# Designing a nanobody against 6-carboxy-5,6,7,8-tetrahydropterin synthase

The target was a 6-carboxy-5,6,7,8-tetrahydropterin synthase, or possibly one domain of it, from an unclassified Candidatus Omnitrophota bacterium.

Target sequence: MYEISIEDEFSAAHFLKLYDGSWERRHGHNWKVSVVVRSDTLDSMEVVVDFEALKPNLKKVLSEFAHICFNDHPEFKGGRKNPSTENIAKLIHDRLKVNFKSKTARLVKVTVCETPDACASYYPNR

Starting nanobody (VHH): QVQLVESGGGLVQAGGSLRLSCAASGRLDDIIWMGWFRQAPGKEREFVAVVFVSTGVTDYAHSVKGRFTISRDNAKNTVYLQMNSLKPEDTAVYYCAVLRSNGDHDSYAYWGQGTQVTVSS

Modelled complex:
Amino acid sequence: MYEISIEDEFSAAHFLKLYDGSWERRHGHNWKVSVVVRSDTLDSMEVVVDFEALKPNLKKVLSEFAHICFNDHPEFKGGRKNPSTENIAKLIHDRLKVNFKSKTARLVKVTVCETPDACASYYPNR
Amino acid sequence: QVQLVESGGGLVQAGGSLRLSCAASGRLDDIIWMGWFRQAPGKEREFVAVVFVSTGVTDYAHSVKGRFTISRDNAKNTVYLQMNSLKPEDTAVYYCAVLRSNGDHDSYAYWGQGTQVTVSS
């Protein structure tokens, strides 16, 4: 079994609904994103997936979120869902999966860090 | 409505420095970030630098990291871009931008008219 990963980053603001029902003050982060892909076999180039295909897909996905406030994004608008780091990781995973094309490799984890020391990961169910 | 006026552009030799200024006026409550974007002839507008107002967190395009510094003066509602070690590739129209919240999970970007920066070799 083989594993590869790529990283990228973007900046955006968010603010969360607190336990008392009030909203915190809006603030921005430099979000670091890590994507992990696995395969039991290698393709015809002897890779899991081509980095030159995977990296632009991630960059395109992150361009949707760069310099926005996540609370304005349709996924979170109206306060239906908190744009927590966990929910942002899942949203990024779901966007990547739309254009992820491999017969043998799978997206296994997306990790998003709001600061270098505070990260959340989404693991899609198999 | 937010109005943005850029200044400080001009012609400079490669390796030189320029400082861009952007004066903001109008509705200045609830600004999320202030930033700089640029557009070279025949290219799409690209991100340069941003500062988030509430936290002071900054971000930069990879191509300008270590050379450009964004800063702001809250008292004057002004954002600056200090551009050092300029290269011919930095030649573009530089636009100031502001993202402002309307308070209901909705926000709008406002743009200045731009200032030309030309870097000669």

Numbering runs sequentially along each chain, without an antibody scheme. The target's site combined strand segments (S11 to A13, H27 to N30), loop residues including W23, R26, H67 and I68, and the helical N71 and D72. The starting nanobody met the strands mainly with CDR2 and the helix with CDR3, while CDR1 and framework residue F47 touched the loops.

All structures and outcomes here were computed rather than measured, so real binding may differ. Each candidate was made from the best design so far and compared with it, and its swaps were kept only if it came out ahead.

## 1. Candidate F52S

F52S, in CDR2, made predicted affinity much lower. The binder's F52 had rested against target S11, A12, A13 and G28, and with serine the complex could not be modelled reliably. Such small residues leave the strand backbone accessible to a flat ring, and serine was probably too short and polar to cover it.

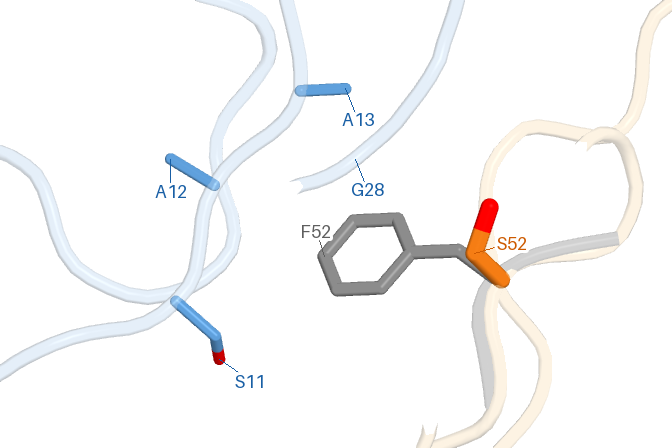
F52S laid onto the earlier pose near target S11, A12, A13 and G28, with the old side chain gray, the new one orange and target residues blue. These views use one predicted model apiece and draw its polar contacts as dashes; the description keeps to bonds found in a majority of the models.

## 2. Candidate S101G+S107A

S101G+S107A came out far behind in the prediction. In CDR3, S101 had touched target R26, and S107 had hydrogen-bonded to target D72 through both backbone and side chain. No dependable binding mode emerged. Alanine lacks the hydroxyl that suits a carboxylate, and glycine may have loosened the loop, so either swap could have been responsible.

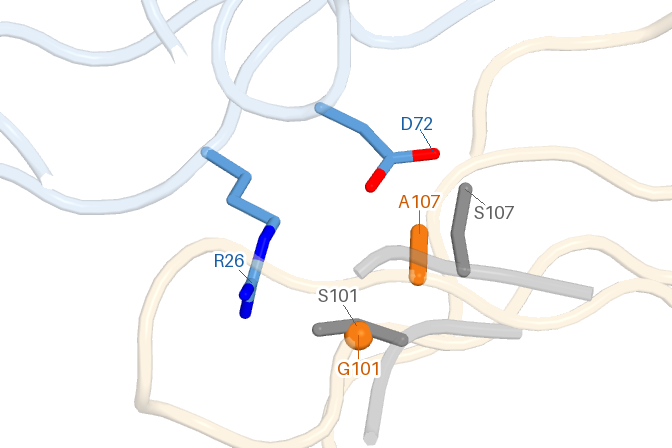
S101G and S107A with target R26 and D72.

## 3. Candidate F52L+T58H

The CDR2 pair F52L+T58H underperformed badly in silico. F52 had covered the target's strand patch and T58 had made a backbone hydrogen bond to target N30, but the variant's placement was uncertain. Leucine is hydrophobic without being flat, while histidine lacks the branching that helps threonine favor an extended backbone. Their effects could not be separated.

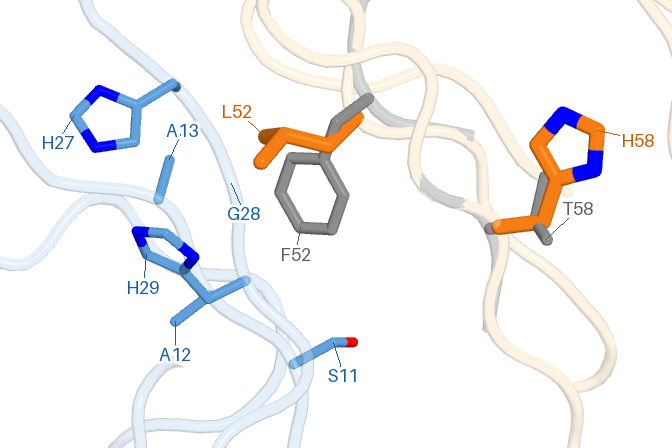
F52L and T58H laid onto the earlier pose, near target S11 to A13 and H27 to H29.

## 4. Candidate H105G+D106S

Predicted affinity was lower with H105G+D106S, both in CDR3. H105 had lain against target W23 and N71, whereas glycine only grazed N71 and D72. S106 kept the backbone hydrogen bond to target D72.

Elsewhere, binder V50 gained contact with target H67, T55 hydrogen-bonded to the target's G28 backbone, and D59 left target N30 while bonding to H67. Losing the histidine ring plausibly outweighed these gains, though that swap was not tested alone.

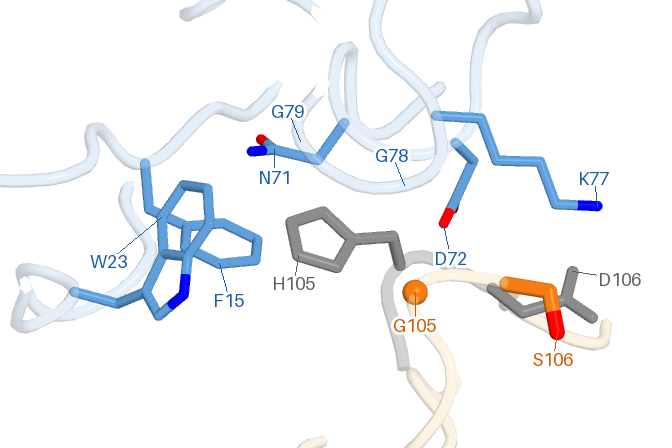
H105G and D106S among target F15, W23, N71, D72 and K77.

## 5. Candidate D59E+D106N

With D59E+D106N, the design fell far behind in the prediction. D59 in CDR2 had hydrogen-bonded to target S11 and touched N30, while the backbone of D106 had bonded to target D72. The model could not settle on a complex. Glutamate may have overshot S11, but the loss of charge at binder position 106 could also have mattered.

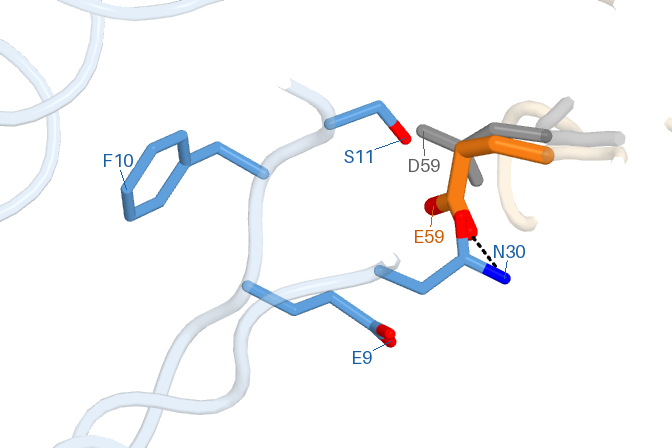
D59E with target E9, F10, S11 and N30.

## 6. Candidate V50E+S101R

V50E+S101R gave a much lower predicted affinity. V50 in CDR2 had only brushed target S11 and H67, and S101 had contacted target R26. The new interface was too uncertain to read. Glutamate may have been costly to bury at the base of CDR2, and arginine may have been repelled by R26.

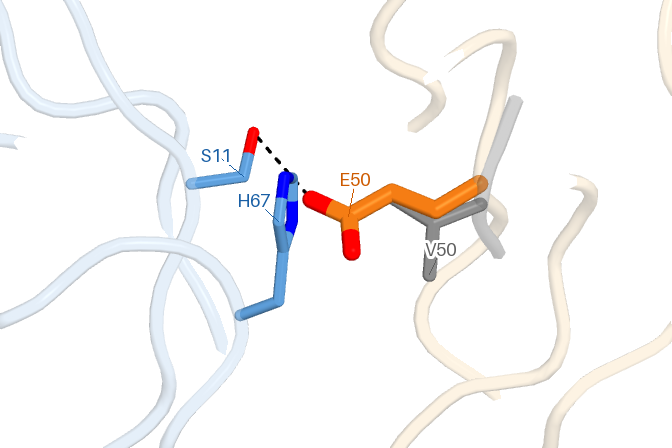
V50E with target S11 and H67.

## 7. Candidate F52Q+D59W

In silico, F52Q+D59W underperformed by a wide margin. It replaced both the ring over the target's strands and the hydrogen-bond partner of target S11, leaving no trustworthy arrangement. Glutamine offers no aromatic face, and tryptophan is far bulkier than aspartate, so each was plausibly a poor fit.

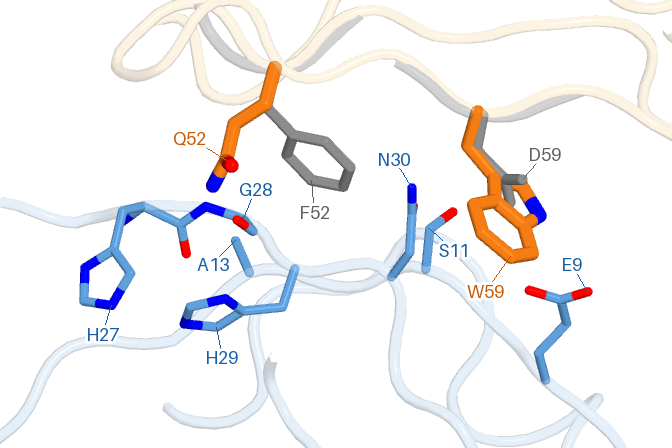
F52Q and D59W laid onto the earlier pose, near target S11, A13, G28 and N30.

## 8. Candidate S101L

S101L came out ahead in the prediction. Serine had touched target R26, whereas leucine reached target F15. A branched hydrocarbon suits a phenyl ring, and burying the two together probably explained the gain.

The interface also adjusted. Binder I32 shifted from target R26 to C69, and D59 exchanged its contact with target N30 for a hydrogen bond to H67. Binder D106 lost its backbone bond to target D72 and sat close to that like charge. The S101L variant became the best design so far.

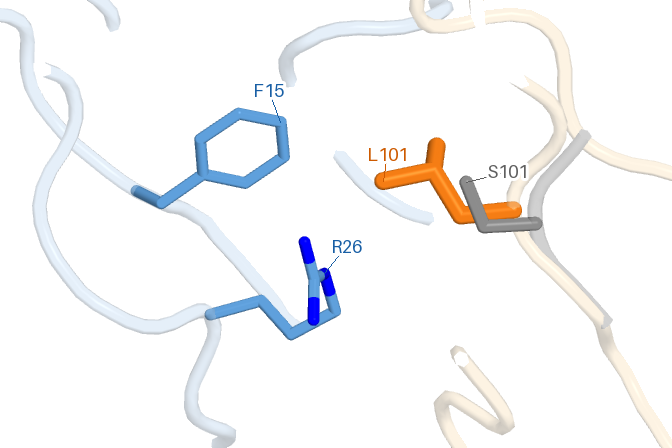
S101L with target F15 and R26.

## 9. Candidate D30E+V57I

Predicted affinity was higher with D30E+V57I. In CDR1, D30 had already formed a salt bridge with target R26, and the longer glutamate kept it while also lying against the arginine. In CDR2, I57 merely skimmed target G28, H29 and N30, as valine had.

Binder I32 regained contact with target R26, and D59 lost its bond to target H67. The contacts suggested that a closer fit around R26 helped, although neither swap was isolated. Both joined S101L in the best design so far.

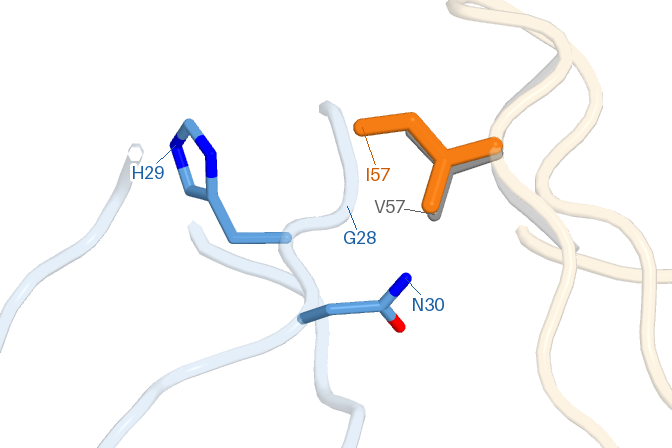
V57I with target G28, H29 and N30.

## 10. Candidate I32M+V50Q

I32M+V50Q sharply lowered predicted affinity. I32 in CDR1 had nestled against target R26 and C69, and V50 had made glancing contact with target H67. The variant had no well-defined position on the target. Both swaps replaced compact, branched side chains with longer, flexible ones, which perhaps fitted the space poorly.

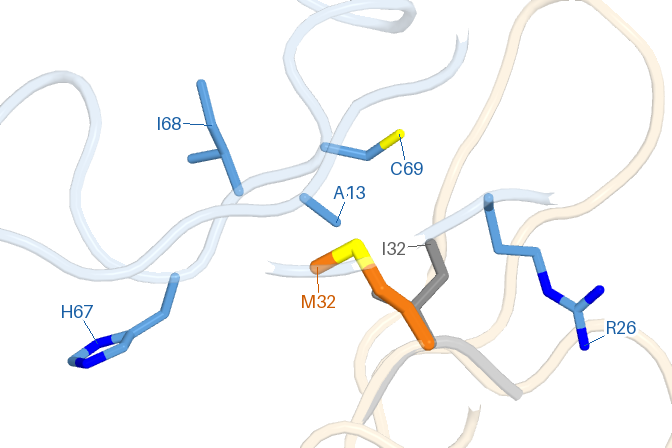
I32M laid onto the earlier pose, near target R26, H67, I68 and C69.

## 11. Candidate L99V+D106N

The CDR3 pair L99V+D106N finished far behind in the prediction. L99 had pressed against target I68, and D106, though close to the acidic target D72, had formed a salt bridge with target K77. The modelled complex was unreliable. Valine may have fallen short of I68, while asparagine would remove attraction and repulsion alike. Its role remained unclear because it again came with another swap.

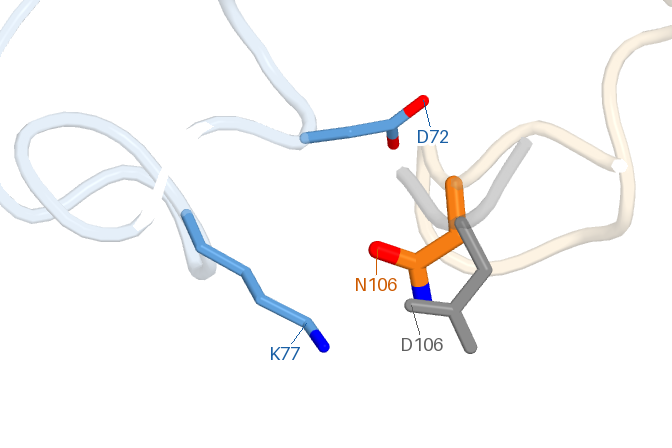
D106N with target D72 and K77.

## 12. Candidate F52T

On its own, F52T underperformed heavily in silico. Phenylalanine had still covered target S11, A12, A13 and G28, and threonine yielded no convincing complex. Together with serine, this was direct evidence that a small polar residue could not replace the ring. The paired leucine and glutamine results were also consistent with a need for a broad, flat side chain.

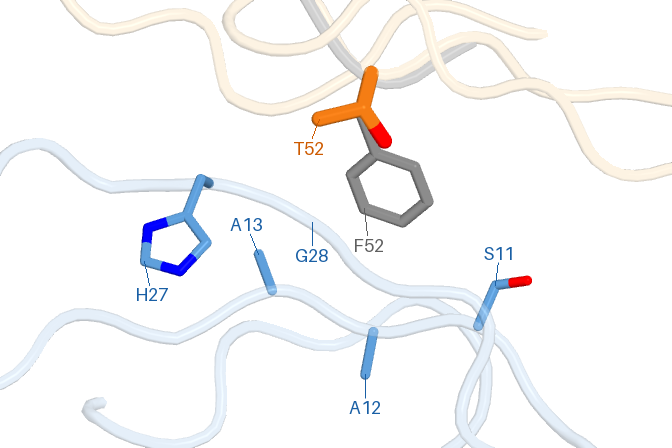
F52T laid onto the earlier pose, near target S11, A12, A13 and G28.

## 13. Candidate E30K+I32W

Predicted affinity was far lower for E30K+I32W. Both CDR1 residues had contacted target R26, with E30 supplying a salt bridge and I32 also touching target C69. The model left the variant's orientation unresolved. Lysine would put a positive charge beside the arginine, and tryptophan may have crowded the neighboring loops.

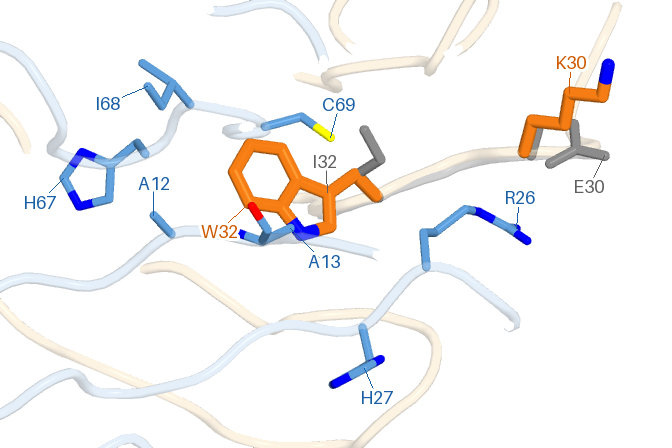
E30K and I32W laid onto the earlier pose, near target R26, H67, I68 and C69.

## 14. Candidate I31V+T58N

I31V+T58N came out a long way behind in the prediction. I31 in CDR1 and T58 in CDR2 had made backbone hydrogen bonds to target R26 and N30, respectively, and no credible complex remained. The contacts did not explain this, since both new residues could make the same bonds. A change in loop shape was one possibility.

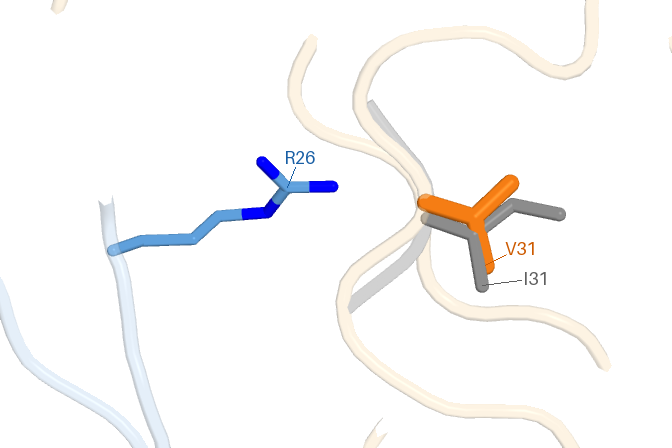
I31V with target R26.

## 15. Candidate E30Y+S107Y

E30Y+S107Y greatly underperformed in silico. E30 had paired with target R26 and S107 with target D72, but the variant could not be placed with any certainty. Tyrosine cannot supply glutamate's negative charge, and it holds its hydroxyl much farther out than serine does. Either polar anchor may therefore have been lost.

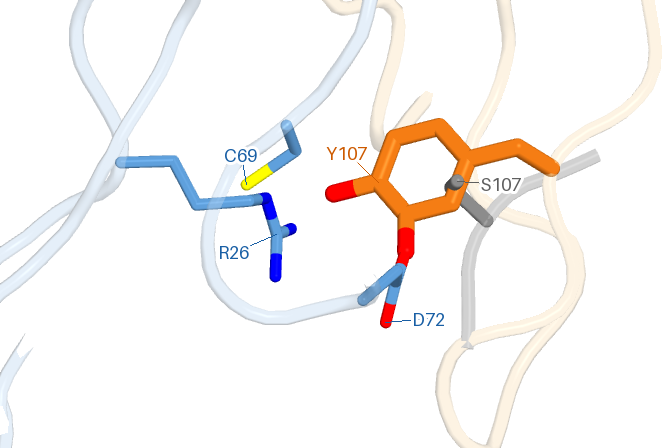
S107Y with target R26, C69 and D72.

## 16. Candidate S54D+D106S

With S54D+D106S, predicted affinity was higher. In CDR2, S54 had hydrogen-bonded to the backbone of target R26, whereas aspartate formed a salt bridge with that arginine and leaned against target R25. S106 only brushed target D72, giving up both the repulsion there and the salt bridge with target K77. Binder E30 lost its packing against R26 but kept its charge pairing.

Added negative charge beside the arginines and less of it beside D72 could both have helped. D106S had also appeared in candidate 4, which came out behind, so it was no guarantee of a gain. Both swaps were carried forward.

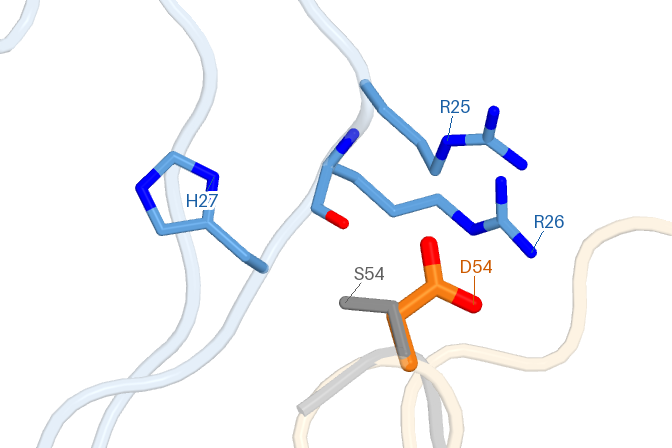
S54D with target R25, R26 and H27.

## 17. Candidate I32R+V50H

I32R+V50H landed far behind in the prediction. I32 had sat against target R26 and C69, with V50 at the fringe of target S11 and H67. No reliable binding mode was found. Arginine may have been repelled by R26, and both replacements may simply have been too large, as suspected for the earlier swaps at these positions.

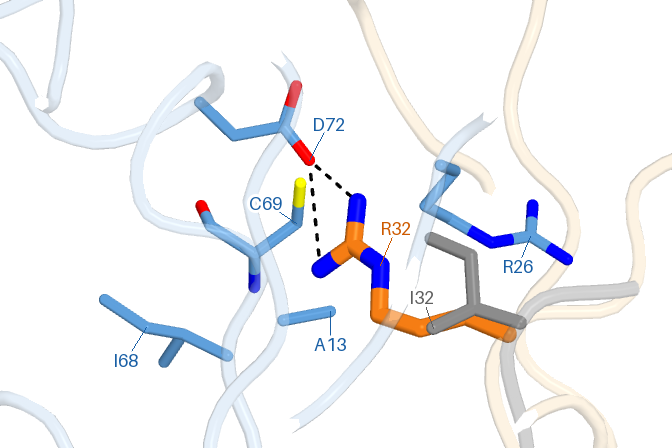
I32R with target A13, R26, I68, C69 and D72.

## What the target wants from a binder

The overall best design was candidate 16, carrying D30E+S54D+V57I+S101L+D106S. It came out far ahead of the starting nanobody in the prediction, and its interface was modelled with confidence.

Final sequence: QVQLVESGGGLVQAGGSLRLSCAASGRLDEIIWMGWFRQAPGKEREFVAVVFVDTGITDYAHSVKGRFTISRDNAKNTVYLQMNSLKPEDTAVYYCAVLRLNGDHSSYAYWGQGTQVTVSS

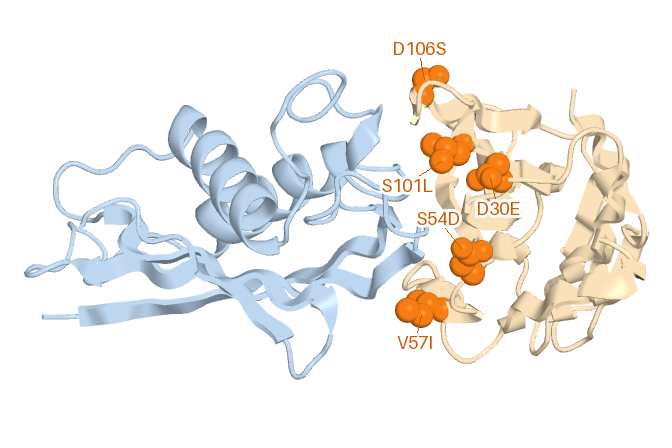
The final complex, with the target pale blue, the binder pale orange and side chains that differ from the start as orange spheres.

The clearest evidence came from single swaps. The predictions favored keeping the binder's aromatic F52 over target S11, A12, A13 and G28, and placing a hydrophobic leucine at binder position 101 against target F15 and R26.

Paired swaps gave less certain support to acidic binder residues E30 and D54 around target R26, and to compact hydrophobic residues at binder positions 32 and 50. They also favored retaining the binder's L99 against target I68, H105 against F15 and W23, and the short polar D59 and S107 for hydrogen bonds to S11 and D72. The binder's I31 and T58 supplied backbone bonds to target R26 and N30. Its W33 and F47 lay against target H67 but were never varied.

The predictions argued against small polar residues at binder position 52 and, more tentatively, against positive charge near target R26, added bulk at binder positions 32 and 50, and losing the short hydroxyl side chain beside target D72.